A single tryptophan, the only one in its chain, is the most distinctive residue in this part of azurin, a bacterial copper protein. Azurin is the target, and the binder is a 94-residue miniprotein. Every structure and binding change here comes from a computational model, and none has been observed.

Target: MQYDNNELTAPATCKEITVTLHHTGKLAKEAMGHNWVLVNTPDVAAVANAGMAAGLASNYVAAGDKRVLAATKVVGGGESTSVTFSTAALKKGGSYAYLCTFPGHYALMHGTFKFE

Starting binder: QKKKEITLRYRFKFSKKMKKFDRKDYRESVKLLAKESGKSEKEVRRELKSLDSNKLKESFSLKIIERYKNIFLKNGFSELDFLAFLDYVGEIPV

The two are predicted to dock like this:
């Protein structure tokens, strides 16, 4: 259980980023859902825990969680989702991480996002 | 106006830090689930197939997952072992 990449890079000159996530498995989103959530690196565990408490109906992201820089919805097997977000809140050379916030998944499904 | 598009895929992929979950591990897990549930292995496989993404009636899928996870935990397996099992189930044409 992993993303197919553990490091993402976007040039700091970019003003808008679109991330598309494909779920290539078979299981329903209730059993093995995945999303893509961007945070500052120190916030990974706190955002994952808040997301677990928020539940699937909230796509495992707590409503109004200001630590969340961007998030997709949760998708199940055979589905795809996208998020488009502004880079205005990102700083060149900042420390960013991405994760799946489905309960228990971030231990294996995470990576580094570089804005350089 | 500069834009970046990034595509990620979730894939069944073993990390270098994890032992590969294989068909033997799957067969042993199904035997364990059958024994602890009082069901045949065929019935366990049928329940696992019901977890496929094409069902709007998946409330009982959460009950299946919780029961099977608890069986794993009761028998000395971790939550990560159970996630590896589910990950394998989502990859195989059982």
């Amino acid at each position: 259980m992993q993303y197919d990449n553990n490091e993402l890079t976007a040039p700091a000159t970019c003003k808008e980023i679109t991330v598309t996530l494909h779920h290539t498995g078979k299981l329903a989103k209730e059993a093995m859902g995945h999303n893509w959530v961007l945070v500052n690196t120190p916030d990974v565990a706190a955002v994952a825990n808040a997301g677990m408490a928020a539940g699937l109906a909230s796509n495992y992201v707590a409503a109004g969680d200001k630590r969340v820089l961007a998030a997709t919805k949760v998708v199940g097997g055979g589905e795809s989702t996208s998020v488009t977000f502004s880079t205005a809140a990102l700083k060149k050379g900042g420390s960013y991480a991405y994760l799946c916030t489905f309960p228990g998944h971030y231990a294996l499904m995470h990576g580094t996002f570089k804005f350089e | 106006q500069k834009k970046k598009e990034i595509t990620l895929r979730y894939r069944f992929k073993f990390s270098k830090k994890m032992k590969k979950f294989d068909r033997k591990d799957y067969r042993e897990s199904v035997k364990l689930l059958a024994k602890e549930s009082g069901k045949s292995e065929k019935e366990v496989r049928r329940e696992l197939k019901s977890l496929d993404s094409n069902k709007l009636k998946e409330s009982f899928s959460l009950k299946i997952i919780e029961r099977y996870k608890n069986i794993f935990l009761k028998n000395g397996f971790s939550e990560l072992d159970f996630l590896a099992f589910l990950d394998y189930v989502g990859e195989i044409p059982v």

Each mutant is built on the best design so far, the parent sequence, and compared with it. Swaps always refer to binder residues.

## Mutant 1

Arg9Lys shortens a positive side chain in the binder's first strand, and Ser53Ile makes a loop position hydrophobic. The starting binder has no reliable placement on azurin, so neither old residue has known partners. For this variant, binding probably deteriorates. The mutant also lacks a reliable placement, leaving no contacts to explain why.

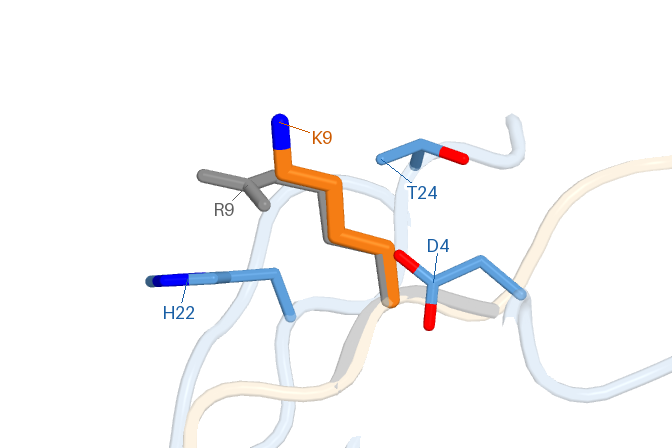
Arg9Lys near target Asp4, His22 and Thr24, with the old side chain gray, the new one orange and target residues blue. In every panel, a dashed line is a polar contact in that particular model; a bond that most other predictions lack is treated as absent in the text.

## Mutant 2

Lys2Tyr and Phe14Leu alter loops, while Leu86Gln puts an amide in helix 4. None of the old residues has an assignable contact. With these swaps in place, the binder is predicted to underperform the parent sequence. Its position stays uncertain, as does the cause.

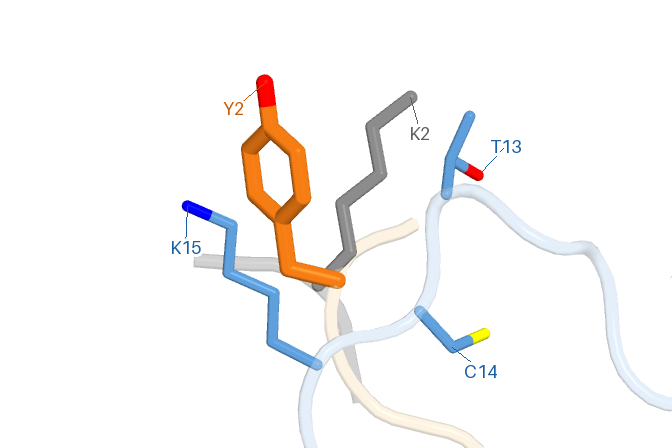
Lys2Tyr near target Thr13, Cys14 and Lys15.

## Mutant 3

Consider Lys13Tyr, Met18Phe and Ser53Thr in loops, with Gly90Thr in helix 4, all at positions without known partners. Together they are expected to hurt binding. The added rings and branched side chains yield no dependable interface.

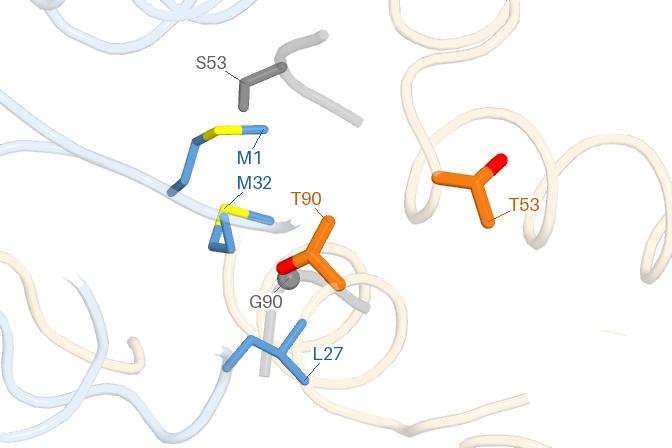
Ser53Thr and Gly90Thr near target Met1, Leu27 and Met32, with the old binder laid onto the new pose.

## Mutant 4

Lys4Val replaces a charge in the first strand, and Leu86Phe enlarges a hydrophobic residue in helix 4. What the old residues touch is unresolved. Predicted binding deteriorates. Valine generally suits strands, but that preference does not settle this binder on azurin.

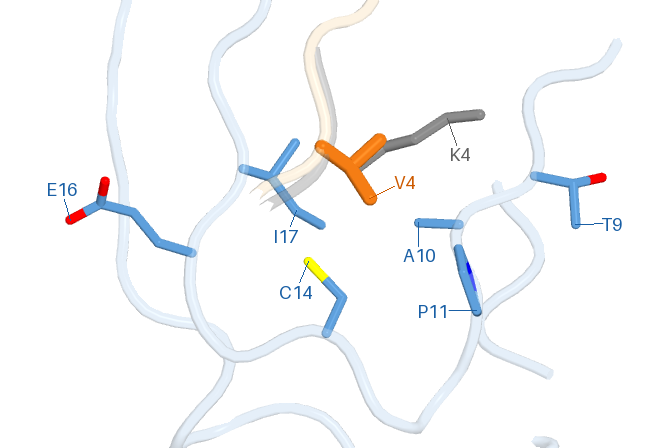
Lys4Val near target Thr9, Ala10, Pro11, Cys14, Glu16 and Ile17.

## Mutant 5

Leu8Arg and Arg9Lys change neighboring strand positions, joined by Ser15Gln in a loop and Leu86Phe in helix 4. The original contacts are unknown. In the model, this binder underperforms the parent sequence. Arginine may be a poor substitute for a hydrophobic strand residue, but no trustworthy structure supports that guess.

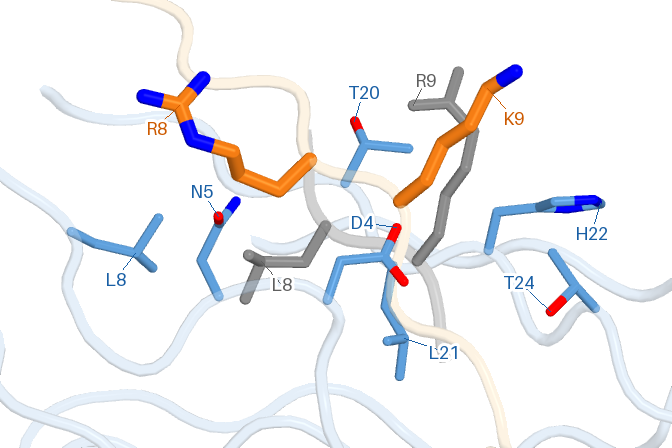
Leu8Arg and Arg9Lys near target Asp4, Asn5, Leu8, Thr20, Leu21, His22 and Thr24.

## Mutant 6

Take Ile6Tyr and Tyr10Leu, which move an aromatic ring along the strand, and Glu91Met, which removes a charge from helix 4. The old side chains have no established partners. The combination is predicted to hurt binding, and the still uncertain complex cannot show why.

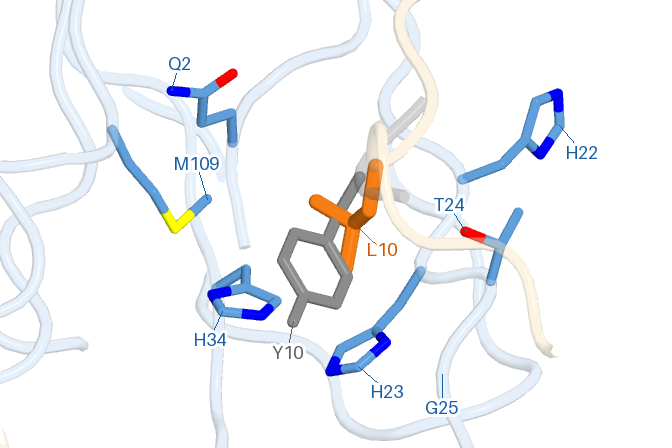
Tyr10Leu near target Gln2, His22, His23, Thr24, Gly25, His34 and Met109.

## Mutant 7

Lys4Ile and Arg9Lys both lie in the first strand, whose contacts are undefined. For this variant, binding probably persists about unchanged. No convincing interface emerges, so the tie says little about either side chain. The parent sequence is kept.

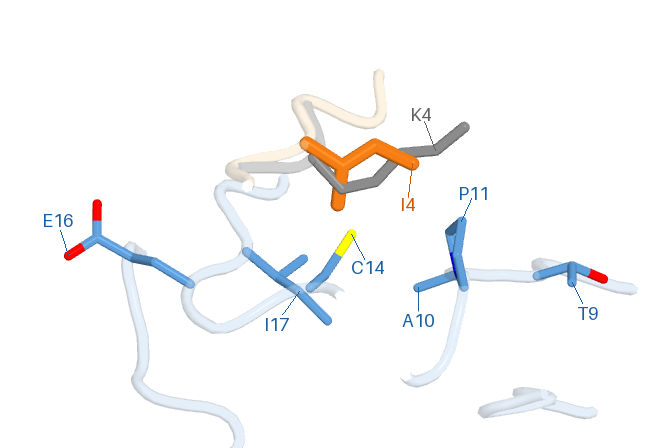
Lys4Ile near target Thr9, Ala10, Pro11, Cys14, Glu16 and Ile17.

## Mutant 8

Leu51Ala and Glu58Asp shorten side chains in helices 2 and 3, and Glu91Leu makes a helix 4 position hydrophobic. None starts with an identifiable partner. With these in place, the binder is expected to underperform the parent sequence. Its placement remains too doubtful to suggest a reason.

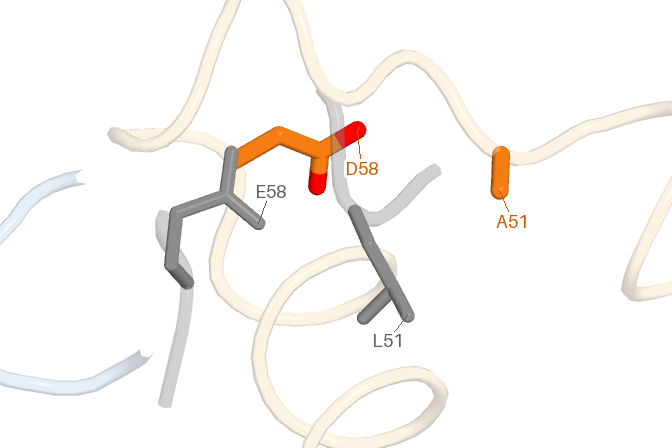
Leu51Ala and Glu58Asp, with the old binder laid onto the new pose and no target residue close enough to draw.

## Mutant 9

Now consider Leu8Met in the strand, Asp52Phe in a loop and Gly90Val in helix 4, again replacing residues of unknown contacts. They hurt predicted binding. The extra hydrophobic surface finds no definite home on azurin.

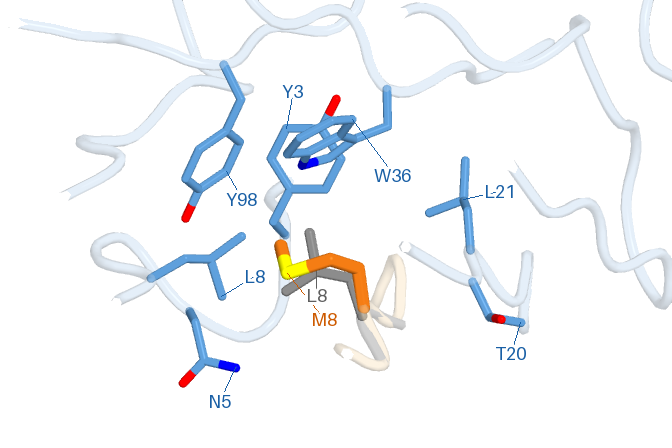
Leu8Met near target Tyr3, Asn5, Leu8, Thr20, Leu21, Trp36 and Tyr98.

## Mutant 10

Arg9Ala, Asp52Leu and Glu91Leu remove charges from the strand, a loop and helix 4. Those charges have no known partners on azurin. For this variant, binding probably deteriorates. With the complex unresolved, no single swap can be blamed.

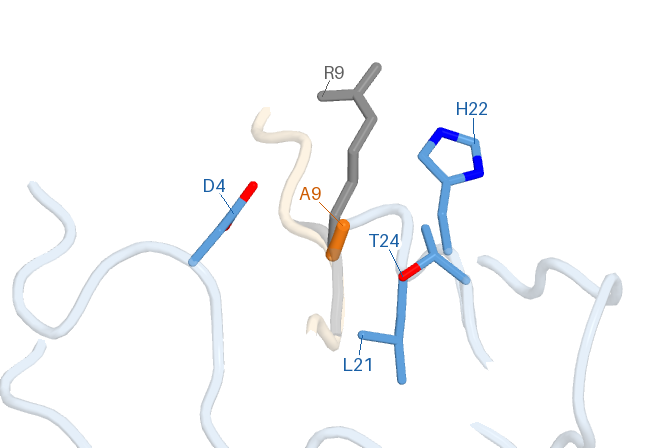
Arg9Ala near target Asp4, Leu21, His22 and Thr24.

## Mutant 11

Glu5Asp and Arg9Tyr alter the strand, while Leu80Ala trims helix 4. The old contacts cannot be assigned. The resulting binder is predicted to underperform the parent sequence. Aspartate generally suits strands poorly, though there is no dependable structure to test that explanation.

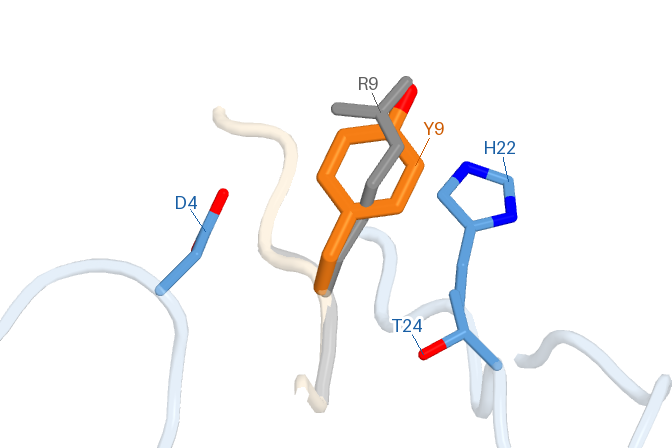
Arg9Tyr near target Asp4, His22 and Thr24.

## Mutant 12

Take Arg11Lys in the strand, Asp52Arg in a loop, and Leu83Phe and Asp87Glu in helix 4. The old residues have no established partners. Together the swaps are predicted to help binding, and this mutant becomes the parent sequence.

The binder now has a credible placement. Its Lys11 forms a backbone hydrogen bond with target Gln2 and rests against target Asp4. Its Phe83 packs against target Met1 and Leu108. Binder Arg52 only grazes target Lys26, Leu27 and Ala28, and binder Glu87 has no persistent partner. An aromatic ring against hydrophobic side chains is a plausible anchor, and lysine suits an acidic neighbor, but the credit belongs to the whole set.

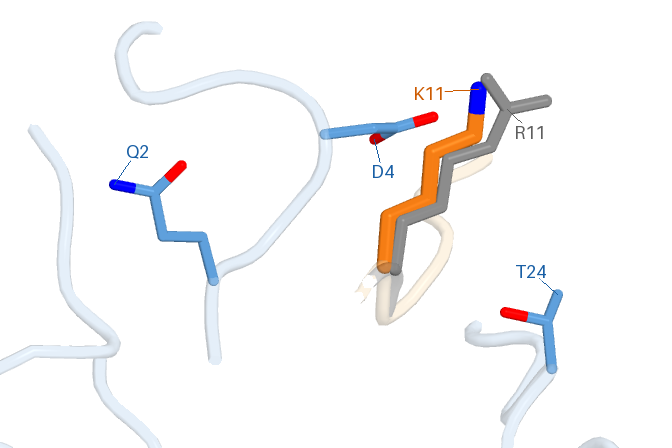
Arg11Lys near target Gln2, Asp4 and Thr24.

## Mutant 13

Ser29Ile lies in helix 1, Glu58Ala in helix 3 and Ile92Leu in a loop. Of the old residues, only Glu58 steadily touches azurin: it packs against target Leu56 and hydrogen-bonds to that residue's backbone and to target Tyr60. For this variant, predicted binding improves greatly, and all three swaps are carried forward.

Binder Ala58 now sits against target Glu30, while Ile29 and Leu92 make no lasting target contact. Binder Leu62 moves from target Phe102 to Glu30, and binder Phe83 leaves target Leu108. Meanwhile, binder Phe12 packs against target Met1, and binder Lys13 forms a backbone hydrogen bond with it. Removing a negative charge may let helix 3 settle beside the acidic Glu30, although the other swaps could contribute through the binder's fold.

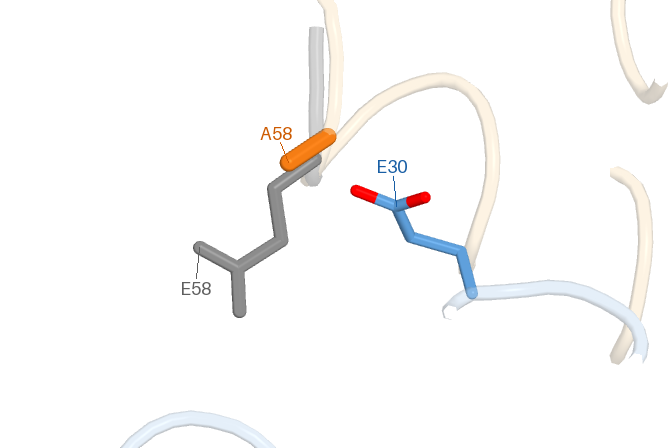
Glu58Ala near target Glu30, with the old binder laid onto the new pose.

## Mutant 14

Gly90Tyr and Glu91Ser change adjacent positions in helix 4. Binder Gly90 just brushes target Lys26 and Leu27, and binder Glu91 forms a salt bridge with that lysine. With these swaps in place, the binder is predicted to fall far below the parent sequence.

Tyr90 packs against target Lys26 and Leu27, but Ser91 has no steady partner, and binder Leu86 loses target Met32. A large ring in place of glycine may wedge the helix away, and the lost salt bridge may add to the cost. More contact at one position need not improve the interface.

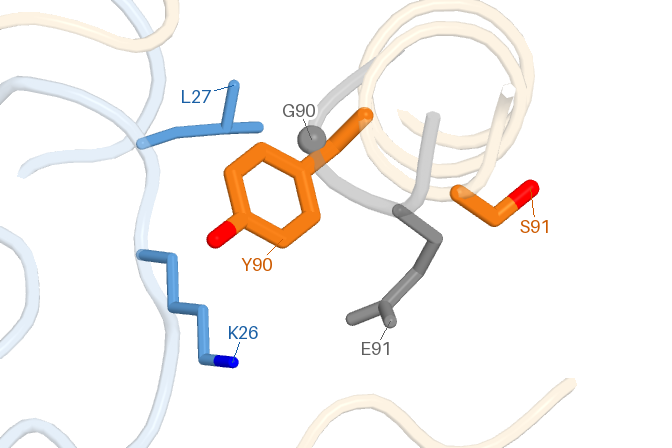
Gly90Tyr and Glu91Ser near target Lys26 and Leu27.

## Mutant 15

Consider Ser53Pro and Leu56Ile in a loop, with Ile65Val in helix 3. Binder Ser53 grazes target Ala28, binder Leu56 has no steady target contact, and binder Ile65 packs against target Glu30 and Ala31. The swaps leave predicted binding about the same, so the parent sequence stays.

Pro53 packs against target Leu27 and Ala28, while Ile56 still has no lasting partner. The shorter Val65 keeps only target Ala31, and the salt bridge from binder Glu91 to target Lys26 disappears. Gains and losses may roughly cancel.

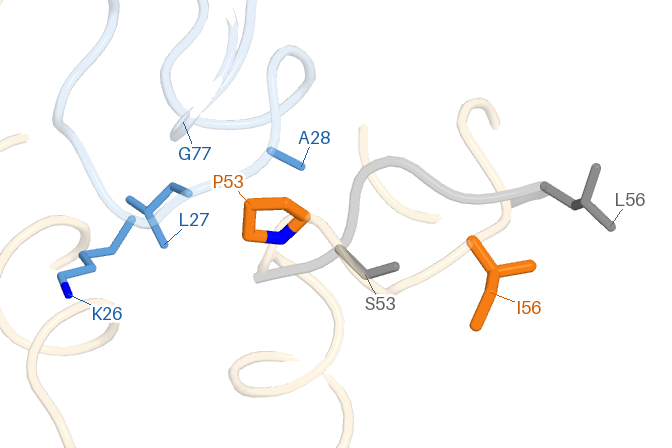
Ser53Pro and Leu56Ile near target Lys26, Leu27, Ala28 and Gly77.

## Mutant 16

Ser53Pro is paired with Ser61Ile in helix 3. Binder Ser53 lightly touches target Ala28, and binder Ser61 lies against target Glu30. For this variant, binding probably improves, and both swaps are kept.

Pro53 again packs against target Leu27 and Ala28. Ile61 stays on target Glu30, where it may cover the carbon stem of the glutamate better than serine does. Since proline also appears in mutant 15, the difference presumably comes from adding Ile61, keeping binder Leu56 and Ile65, or both. The Glu91 salt bridge is lost here too, suggesting that its loss alone does not explain mutant 14.

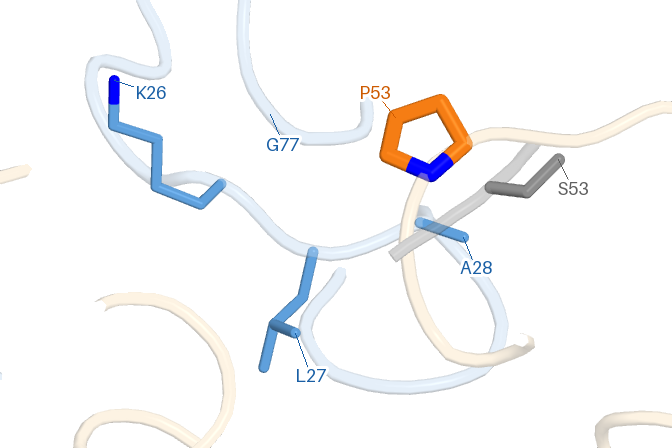
Ser53Pro near target Lys26, Leu27, Ala28 and Gly77.

## What azurin asks of a binder

Mutant 16 is the best design overall, with a confidently modelled interface and predicted binding far better than at the start. It combines the swaps of mutants 12, 13 and 16.

Final binder: QKKKEITLRYKFKFSKKMKKFDRKDYREIVKLLAKESGKSEKEVRRELKSLRPNKLKASFILKIIERYKNIFLKNGFSELDFFAFLEYVGELPV

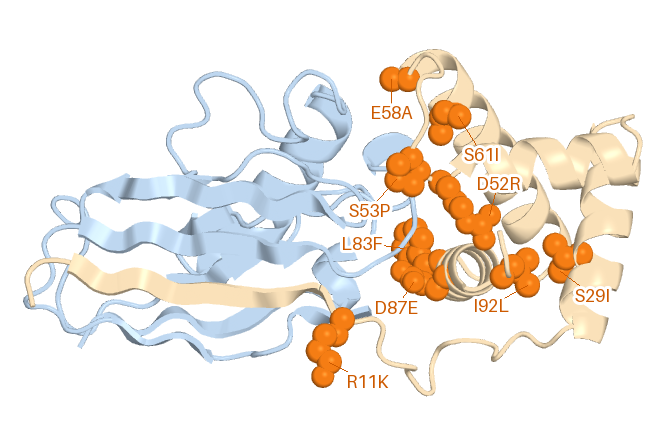
The final complex, with the target pale blue, the binder pale orange and side chains that differ from the start as orange spheres.

The predictions favor a binder strand that pairs with azurin through backbone hydrogen bonds. Binder residues 2, 4, 6, 8 and 10 run along target Lys15 to Thr24, while residues 9, 11 and 13 bond to target Asp4, Gln2 and Met1. Hydrophobic side chains fill in: binder Ile6 meets target Leu8 and Val19, binder Leu8 reaches target Trp36, and binder Tyr10 lies against target Met1, His23, His34 and Met109. Binder Lys3 adds a salt bridge to target Glu16. These side chains are inherited from the start, and none is tested alone.

On helix 4, the predictions favor an aromatic residue at 83, against target Met1, Met32, Gly104 and His105, flanked by leucines at 80 and 86 that meet target Leu108 and Met32. Along target Leu27 to Ala31, they favor nonpolar binder residues: Leu51, Pro53, Ala58, Ile61, Leu62 and Ile65. The likely things to avoid are a negative charge at binder position 58, beside target Glu30, and a bulky residue at 90 combined with the loss of glutamate at 91.